The starting design is a 94-residue minibinder that lays its helices 1 and 4 against strands and loops of the target, an (S)-ureidoglycine aminohydrolase cupin domain-containing protein from Pseudomonadota.

Target sequence: MTDFQTFAHLASIDLGEPEPKPTSISGDQFEASTTLWTSPDGALEVGVWECTPGRFTASRETNSETCHIVSGRVSLHGPDGRSEDVGPGEMLVLPKGWKGEWTIHEKTRKLYILHFEA

Starting design: SDLEKFRYFYRQFRKRIESLRGRQPEEERRRIERFLERIRERLFEGFEREVAVTEEEAERLMEEAGLSPEVAQFLVYAFRNFLSEAREVFPFYQ

Structure prediction before any mutation:
Amino acid sequence: MTDFQTFAHLASIDLGEPEPKPTSISGDQFEASTTLWTSPDGALEVGVWECTPGRFTASRETNSETCHIVSGRVSLHGPDGRSEDVGPGEMLVLPKGWKGEWTIHEKTRKLYILHFEA
Amino acid sequence: SDLEKFRYFYRQFRKRIESLRGRQPEEERRRIERFLERIRERLFEGFEREVAVTEEEAERLMEEAGLSPEVAQFLVYAFRNFLSEAREVFPFYQ
Repeated sequence: MTDFQTFAHLASIDLGEPEPKPTSISGDQFEASTTLWTSPDGALEVGVWECTPGRFTASRETNSETCHIVSGRVSLHGPDGRSEDVGPGEMLVLPKGWKGEWTIHEKTRKLYILHFEA
Repeated sequence: SDLEKFRYFYRQFRKRIESLRGRQPEEERRRIERFLERIRERLFEGFEREVAVTEEEAERLMEEAGLSPEVAQFLVYAFRNFLSEAREVFPFYQ
């Protein structure tokens, strides 16, 4: 409705059972996630995600994604060959239309916001 | 396996919808469930035949289920996410 919500302990909340990550290209990655909040119209989704080390492909064809790294460390590999590391306390933004890859250097947990743009 | 990956993407799609369904009046919850039953059948029939389900087909199923415009829009966003994931893995979704 029209009141606030709060979510504590992002680093330790239960994400459920990890499952094999379908887009992993390095093999043996597992991921888990839970949705914390969705906007009434579905345009925004906020959640927490965790993934084991490895490399996977990702695309944001239908939405942008904003992430805050709660723990761990990742590298993003963009379409122009540029790569950057993102670690705890840092943020990243994948604009709608982005295609690339992630490397997960150590088990990584992120808070994410998906925005489904018209 | 390819089937396991497809089932995983379907589960993520359904999971995204479950909190929305819980917030709806009883009549709209039943309409969402009808849509989910029909879209599930189409998705897995299509998987067996290597035929993608399009956004337009999903929208038609939403209309046939009688969903409100607000719920239908949410479901479109959820289905687009499924399409994005399926296109990464399955050639017949490209």

Helix 1 runs from the target loop bearing Glu19 and Pro22 across to target strand residues Glu31, Ser33, Thr38 and Glu45. Helix 4 meets target Phe116, the loop around Gly42 and the stretch from Thr57 to Thr62. All structures and effects on binding described here are computed, not measured. Each step makes one or more substitutions in the incumbent, the best binder design so far, and is judged against it.

## Step 1: Tyr8→Gln

Q: What does Tyr8→Gln do in helix 1?

A: The modelled interface deteriorates. Tyrosine rests against target Glu19 and Pro22 and hydrogen-bonds to Glu31. Glutamine keeps the packing partners but bonds to the backbone of target Pro20 instead, apparently a poor exchange for the ring and its link to Glu31.

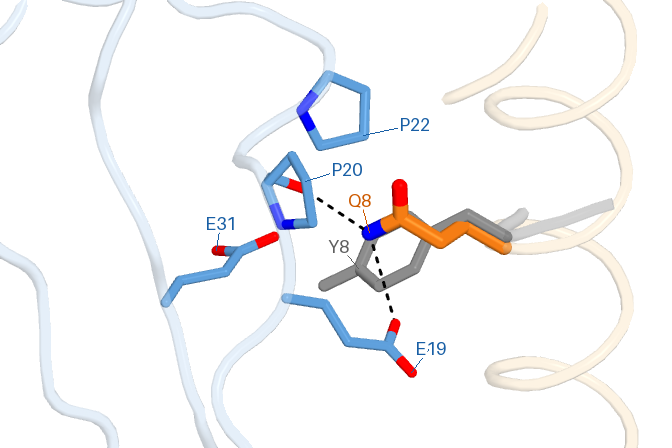
Tyr8→Gln, with the old side chain in gray, the new one in orange and target Glu19, Pro20, Pro22 and Glu31 in blue. Here and below, any dashes link polar atoms that lie close in one sampled model; a bond that most other predictions lack is treated as absent in the text.

## Step 2: Ser19→Thr

Q: How does Ser19→Thr fare, further along helix 1?

A: The modelled interface is essentially unchanged, so serine stays. Either side chain only grazes target Thr38, and threonine's extra methyl group finds no new partner.

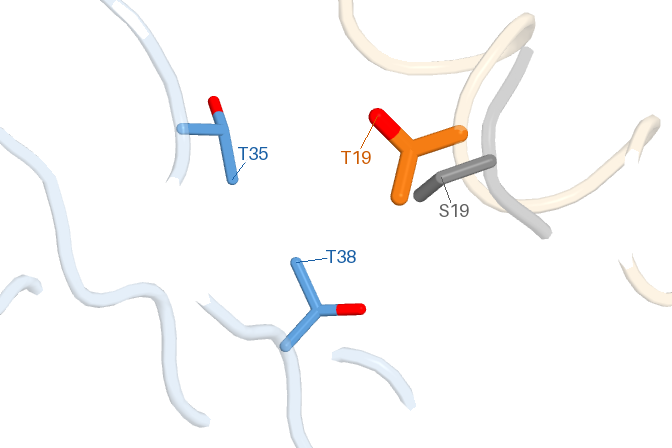
Ser19→Thr beside target Thr35 and Thr38.

## Step 3: Glu88→Asp

Q: What follows from Glu88→Asp in helix 4?

A: The modelled interface deteriorates. Glutamate lies against target Thr23 and Ala58 and hydrogen-bonds to Thr57 and Ser59. Aspartate, a carbon shorter, retains only a bond to the Ser59 side chain, suggesting that reach matters. A new bond from binder Arg80 to the backbone of target Glu117 does not compensate.

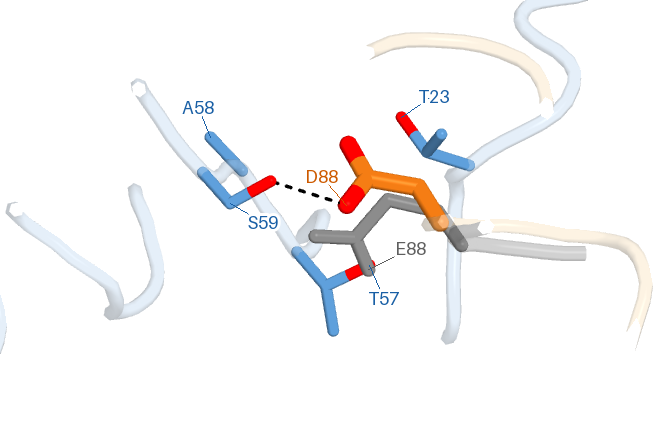
Glu88→Asp with target Thr23, Thr57, Ala58 and Ser59.

## Step 4: Phe74→Gln and Tyr77→Phe

Q: What if helix 4 takes both Phe74→Gln and Tyr77→Phe?

A: The modelled interface deteriorates sharply. Binder Phe74 covers target Thr38, Asp41 and Gly42, whereas glutamine keeps only Gly42 and adds a hydrogen bond to the Pro40 backbone. The ring at binder position 77 still meets target Gly42, Ala43 and Phe116. Losing the Phe74 ring is a plausible cause, but the substitutions are not tested separately.

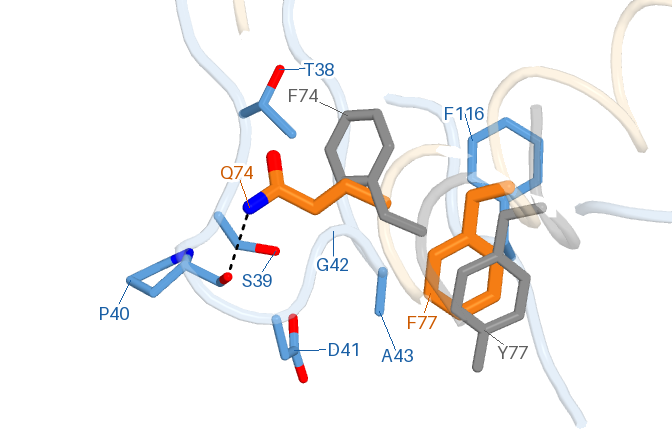
Phe74→Gln and Tyr77→Phe near target Thr38 through Ala43 and Phe116.

## Step 5: Tyr8→Arg

Q: How does helix 1 respond to Tyr8→Arg?

A: Its modelled interface deteriorates. Arginine stays against target Pro22, forms salt bridges with Glu19 and Glu31 and bonds to the Pro20 backbone. These favorable-looking contacts do not explain the result, though a flexible chain may fit less well than a rigid ring.

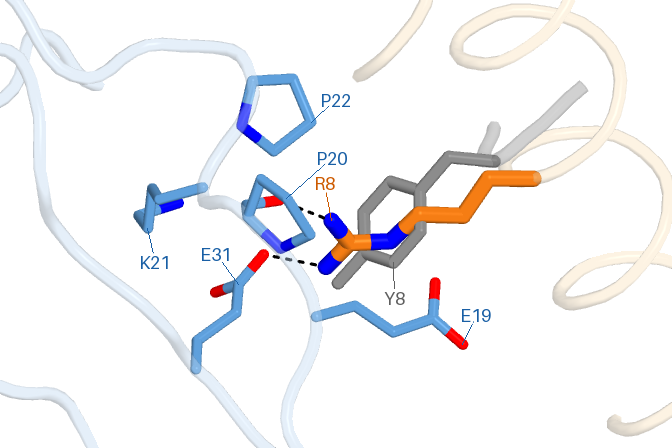
Tyr8→Arg among target Glu19, Pro20, Lys21, Pro22 and Glu31.

## Step 6: Arg87→His

Q: What comes of Arg87→His in helix 4?

A: The modelled interface holds about level, and arginine is retained. Histidine still touches target Glu61, replacing the salt bridge with a hydrogen bond, while the backbone of binder Arg80 gains a bond to target Thr62. A full positive charge seems optional here.

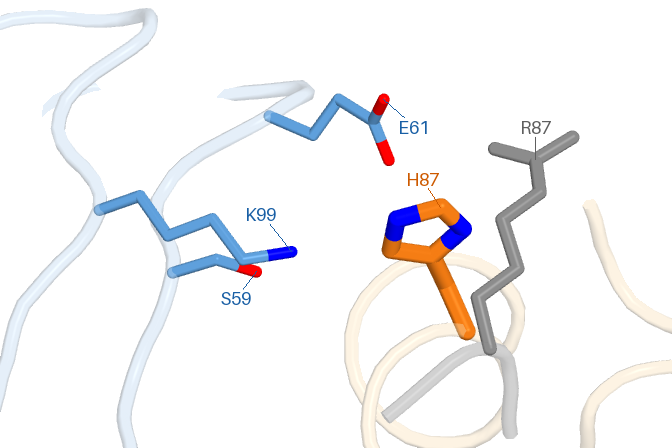
Arg87→His with target Ser59, Glu61 and Lys99.

## Step 7: Arg11→Asn

Q: What is the effect of Arg11→Asn in helix 1?

A: With asparagine, the modelled interface deteriorates. The short, neutral side chain finds no lasting partner, and losing arginine's salt bridge to target Glu19 is the likely cost. Binder Lys15 also loses its bond to the target Ser33 backbone, and binder Phe74 its contact with target Asp41.

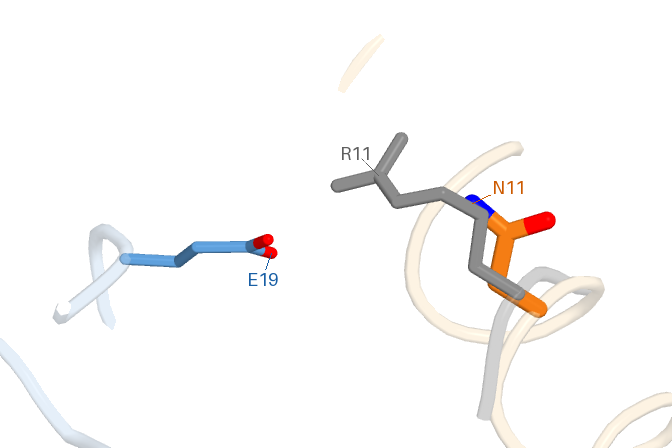
Arg11→Asn opposite target Glu19.

## Step 8: Arg11→Tyr and Asn81→Val

Q: How do Arg11→Tyr in helix 1 and Asn81→Val in helix 4 fare together?

A: The modelled interface deteriorates severely, and the binder cannot be placed reliably. In the incumbent, Arg11 pairs with target Glu19 and Asn81 touches target Phe116. Removing the charge probably contributes, given step 7, but valine's share is unknown.

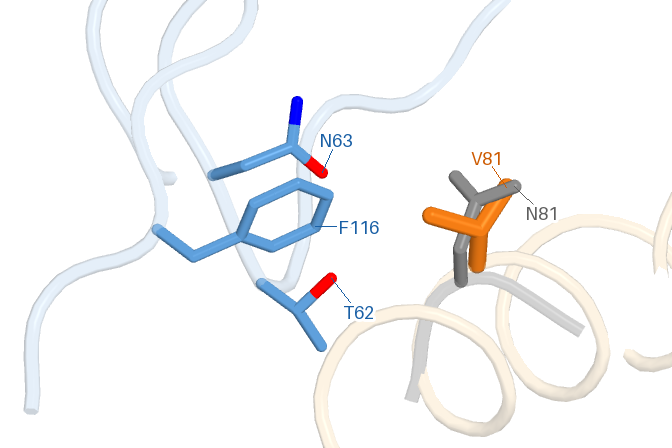
Asn81→Val with target Thr62, Asn63 and Phe116.

## Step 9: Tyr8→Phe

Q: What happens with Tyr8→Phe in helix 1?

A: The modelled interface deteriorates greatly, leaving the binder's position uncertain. Phenylalanine lacks only the hydroxyl that bonds to target Glu31, so that group appears important. Why this costs more than replacing the whole ring is unclear.

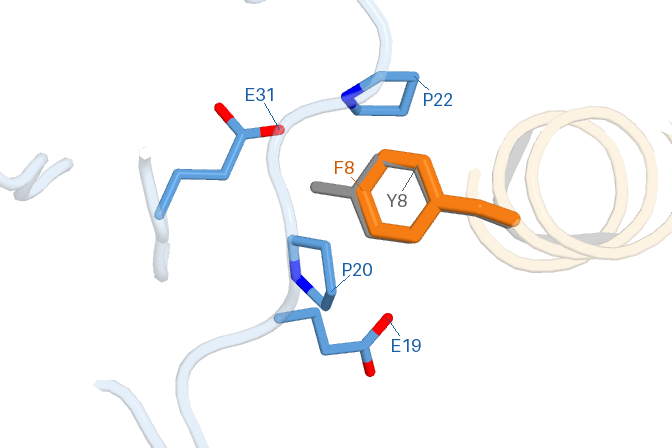
Tyr8→Phe with target Glu19, Pro20, Pro22 and Glu31.

## Step 10: Lys5→Leu and Glu88→Gln

Q: What about Lys5→Leu in helix 1 with Glu88→Gln in helix 4?

A: Under this pair the modelled interface deteriorates. Leucine sits against target Pro22, as lysine does. Glutamine merely touches target Ser59, giving up glutamate's hydrogen bonds and its contact with Thr23 and Ala58. That points toward binder position 88, without isolating it.

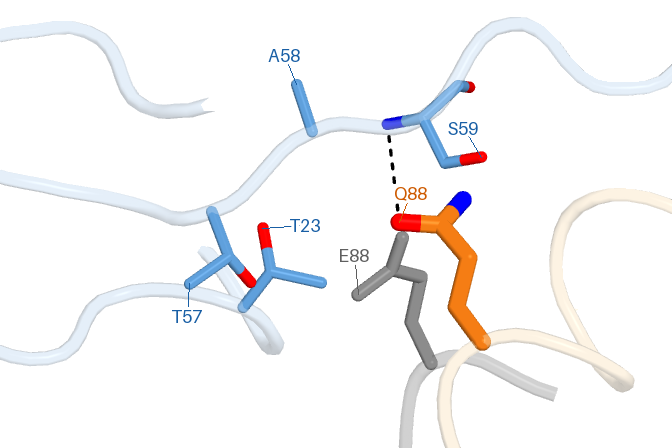
Glu88→Gln near target Thr23, Thr57, Ala58 and Ser59.

## Step 11: Arg23→Asn

Q: Where does Arg23→Asn in helix 1 leave the design?

A: The modelled interface deteriorates. Arginine hydrogen-bonds to target Thr38, while asparagine makes no persistent contact. The lost bond may contribute, though this alone does not show that it is required.

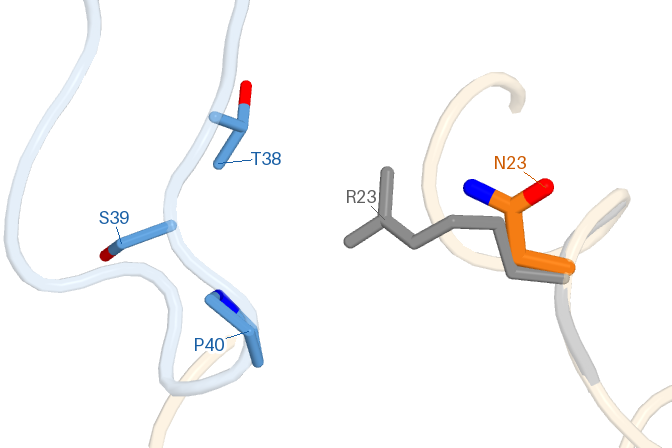
Arg23→Asn beside target Thr38, Ser39 and Pro40.

## Step 12: Gln73→Asn

Q: What does Gln73→Asn do in helix 4?

A: Shortening this amide makes the modelled interface deteriorate. Both residues only brush target Asp41, so the contacts offer no explanation.

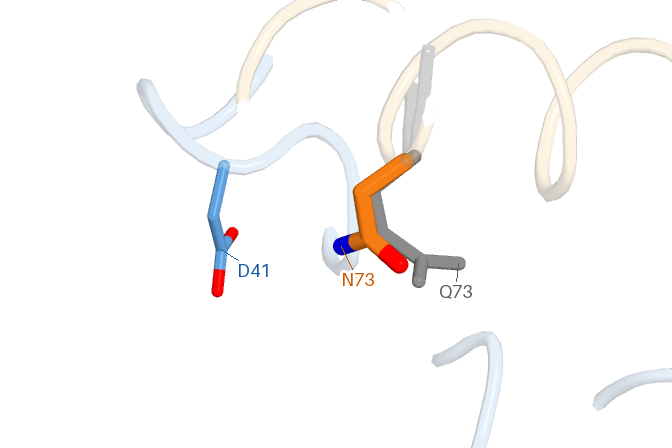
Gln73→Asn next to target Asp41.

## Step 13: Arg11→Leu and Val89→Met

Q: What results from Arg11→Leu in helix 1 plus Val89→Met in helix 4?

A: The modelled interface deteriorates steeply, and no dependable arrangement of the complex emerges. Leucine cannot form arginine's salt bridge to target Glu19, and methionine adds length where valine just skims target Thr23 and Pro22. Either substitution, or both, could be responsible.

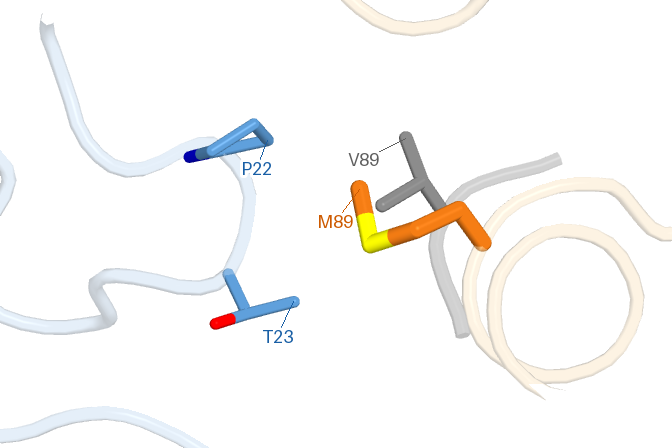
Val89→Met with target Pro22 and Thr23.

## Step 14: Tyr8→Leu

Q: How does Tyr8→Leu in helix 1 compare with the incumbent?

A: The modelled interface deteriorates. Leucine nestles against target Glu19, Pro20 and Pro22 but cannot hydrogen-bond to Glu31. Taken together, the variants suggest that this site suits a flat ring with a polar tip.

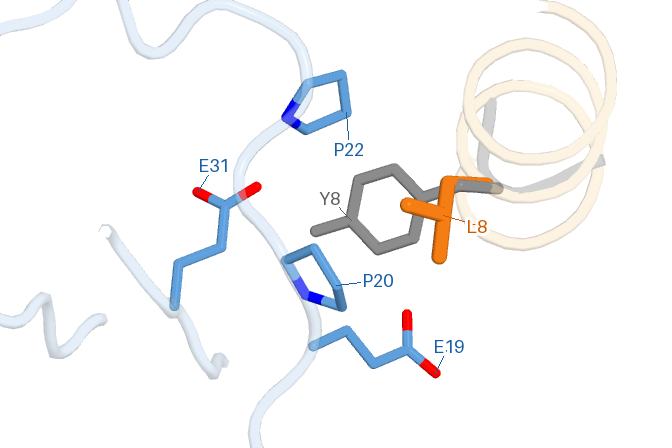
Tyr8→Leu among target Glu19, Pro20, Pro22 and Glu31.

## Step 15: Ser19→Ile

Q: What follows from Ser19→Ile in helix 1?

A: The modelled interface improves, and this design becomes the incumbent. Where serine hardly reaches target Thr38, isoleucine settles against Thr35 on a strand. Its larger nonpolar surface probably fills a gap that serine and threonine leave open. The gain comes even though binder Lys15 loses its bond to the target Ser33 backbone.

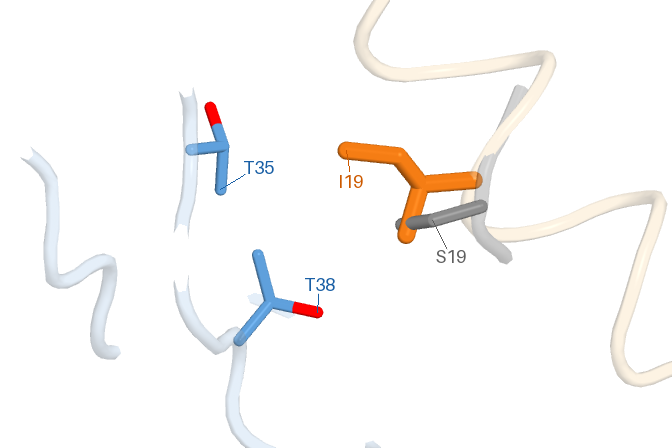
Ser19→Ile beside target Thr35 and Thr38.

## Step 16: Glu88→Leu

Q: What happens when helix 4 takes Glu88→Leu?

A: The modelled interface improves, so Leu88 joins Ile19 in the incumbent. Leucine gives up hydrogen bonds to target Thr57 and the Ser59 backbone, but fits against Thr23, Thr57 and Ala58. These residues all offer methyl groups, so nonpolar coverage may matter more than hydrogen bonding. This fits the aspartate and glutamine variants, which both lose that coverage.

Elsewhere, binder Arg23 shifts its bond from target Thr38 to the Ser39 backbone. Binder Ser84 takes over from Arg87 in packing against target Glu61, and binder Tyr77 parts from target Asp41.

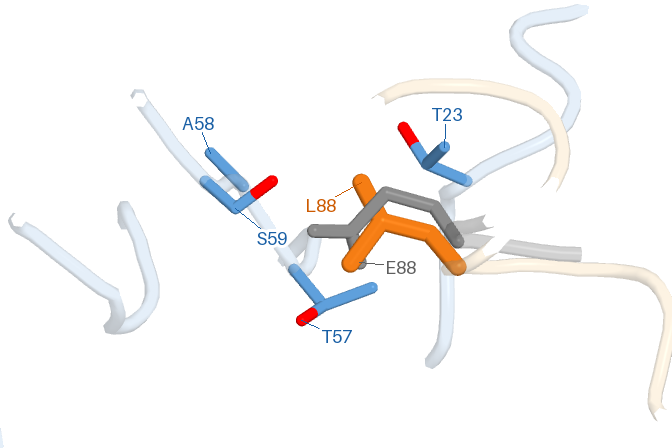
Glu88→Leu with target Thr23, Thr57, Ala58 and Ser59.

## Step 17: Tyr8→Leu and Ile19→Gln

Q: How does helix 1 fare with Tyr8→Leu and Ile19→Gln?

A: The modelled interface deteriorates. Leucine again lacks the bond to target Glu31, and glutamine makes only glancing contact with target Thr35. Binder Arg23 also loses its bonds to the target backbone. New contacts from binder Phe9, Gln12 and Glu70 to target Thr23, Glu31 and Pro40, respectively, do not make up the difference. Both substitutions may contribute.

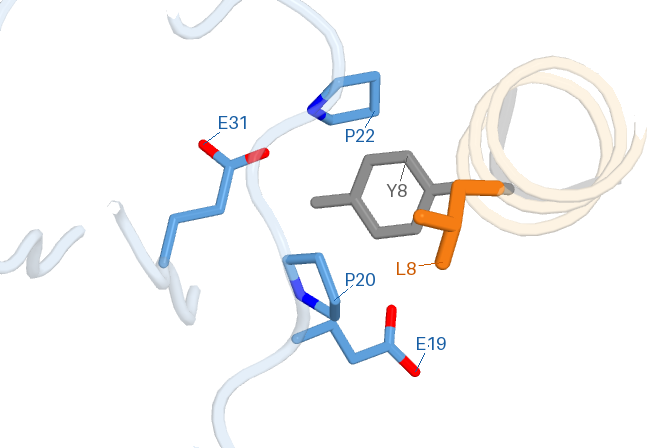
Tyr8→Leu near target Glu19, Pro20, Pro22 and Glu31.

## Step 18: Arg80→Gln and Asn81→Tyr

Q: What comes of Arg80→Gln and Asn81→Tyr, neighbors in helix 4?

A: The modelled interface improves, and both are carried forward. Glutamine preserves arginine's contact with target Thr62. Tyrosine keeps asparagine's contact with target Phe116 and extends to Leu114. An aromatic ring plausibly suits this hydrophobic strand surface, although the gain belongs to the pair.

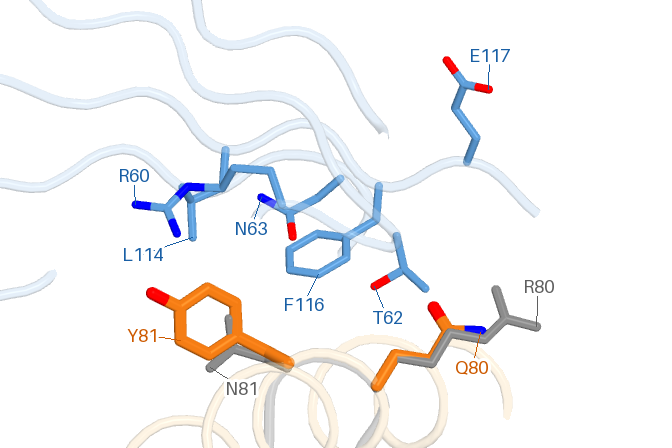
Arg80→Gln and Asn81→Tyr with target Thr62, Asn63, Leu114 and Phe116.

## Step 19: Arg23→Thr

Q: What is the effect of Arg23→Thr in helix 1?

A: The modelled interface stays much the same, and the incumbent stands. Arginine leans on target Thr38 and hydrogen-bonds to it and to the Ser39 backbone, whereas threonine has no stable partner. Binder Tyr77 also loses touch with target Ala118. The contacts do not explain why this is tolerated when asparagine in step 11 is not, though the surrounding design now differs.

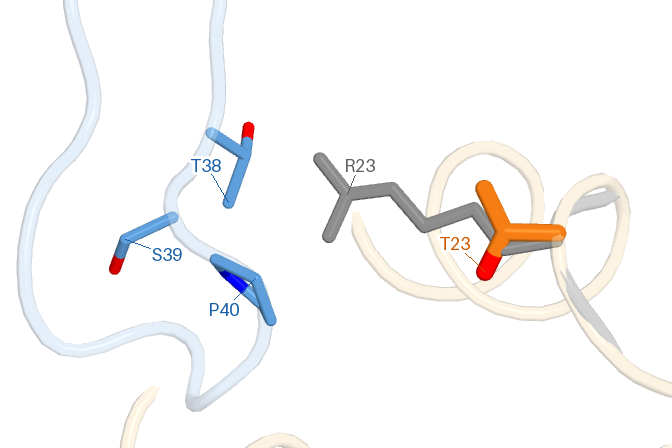
Arg23→Thr beside target Thr38, Ser39 and Pro40.

## The resulting design

The best design is that of step 18, carrying Ser19→Ile, Arg80→Gln, Asn81→Tyr and Glu88→Leu. Its modelled interface improves greatly on the start and is predicted with confidence.

Final sequence: SDLEKFRYFYRQFRKRIEILRGRQPEEERRRIERFLERIRERLFEGFEREVAVTEEEAERLMEEAGLSPEVAQFLVYAFQYFLSEARLVFPFYQ

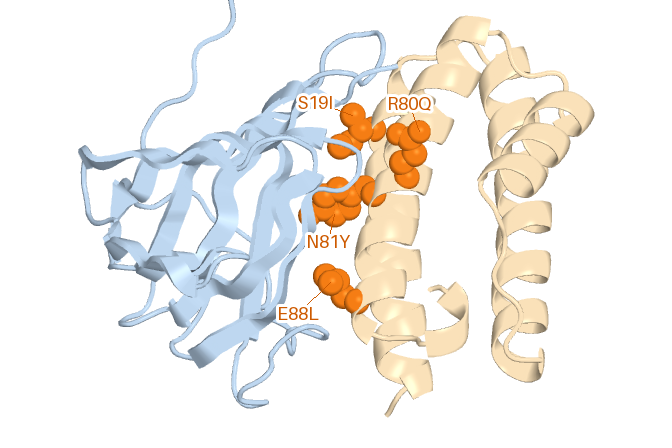
The whole final complex, with the target in pale blue, the binder in pale orange and side chains that differ from the start as orange spheres.

## What this target wants

On binder helix 1, the predictions favor Tyr8, with its ring against target Pro22 and its hydroxyl at Glu31, and a long, positive Arg11 opposite target Glu19. They also favor a sizeable nonpolar residue, Ile19, against target Thr35.

On binder helix 4, they favor nonpolar coverage: Leu88 against target Thr23, Thr57 and Ala58, aromatic Phe74 and Tyr77 around the target's Gly42 loop, and Tyr81 over target Leu114 and Phe116, accompanied by binder Gln80. Of these, only Leu88 is tested alone. Binder position 87 tolerates histidine, while the evidence at binder position 23 is mixed.

The predictions argue against replacing binder Tyr8, even with phenylalanine, removing the charge of Arg11, shortening residue 73 or 88, or combining Phe74→Gln with Tyr77→Phe. Added salt bridges are no guarantee of a better modelled interface, and each predicted gain here comes with broader nonpolar contact on the target's strands.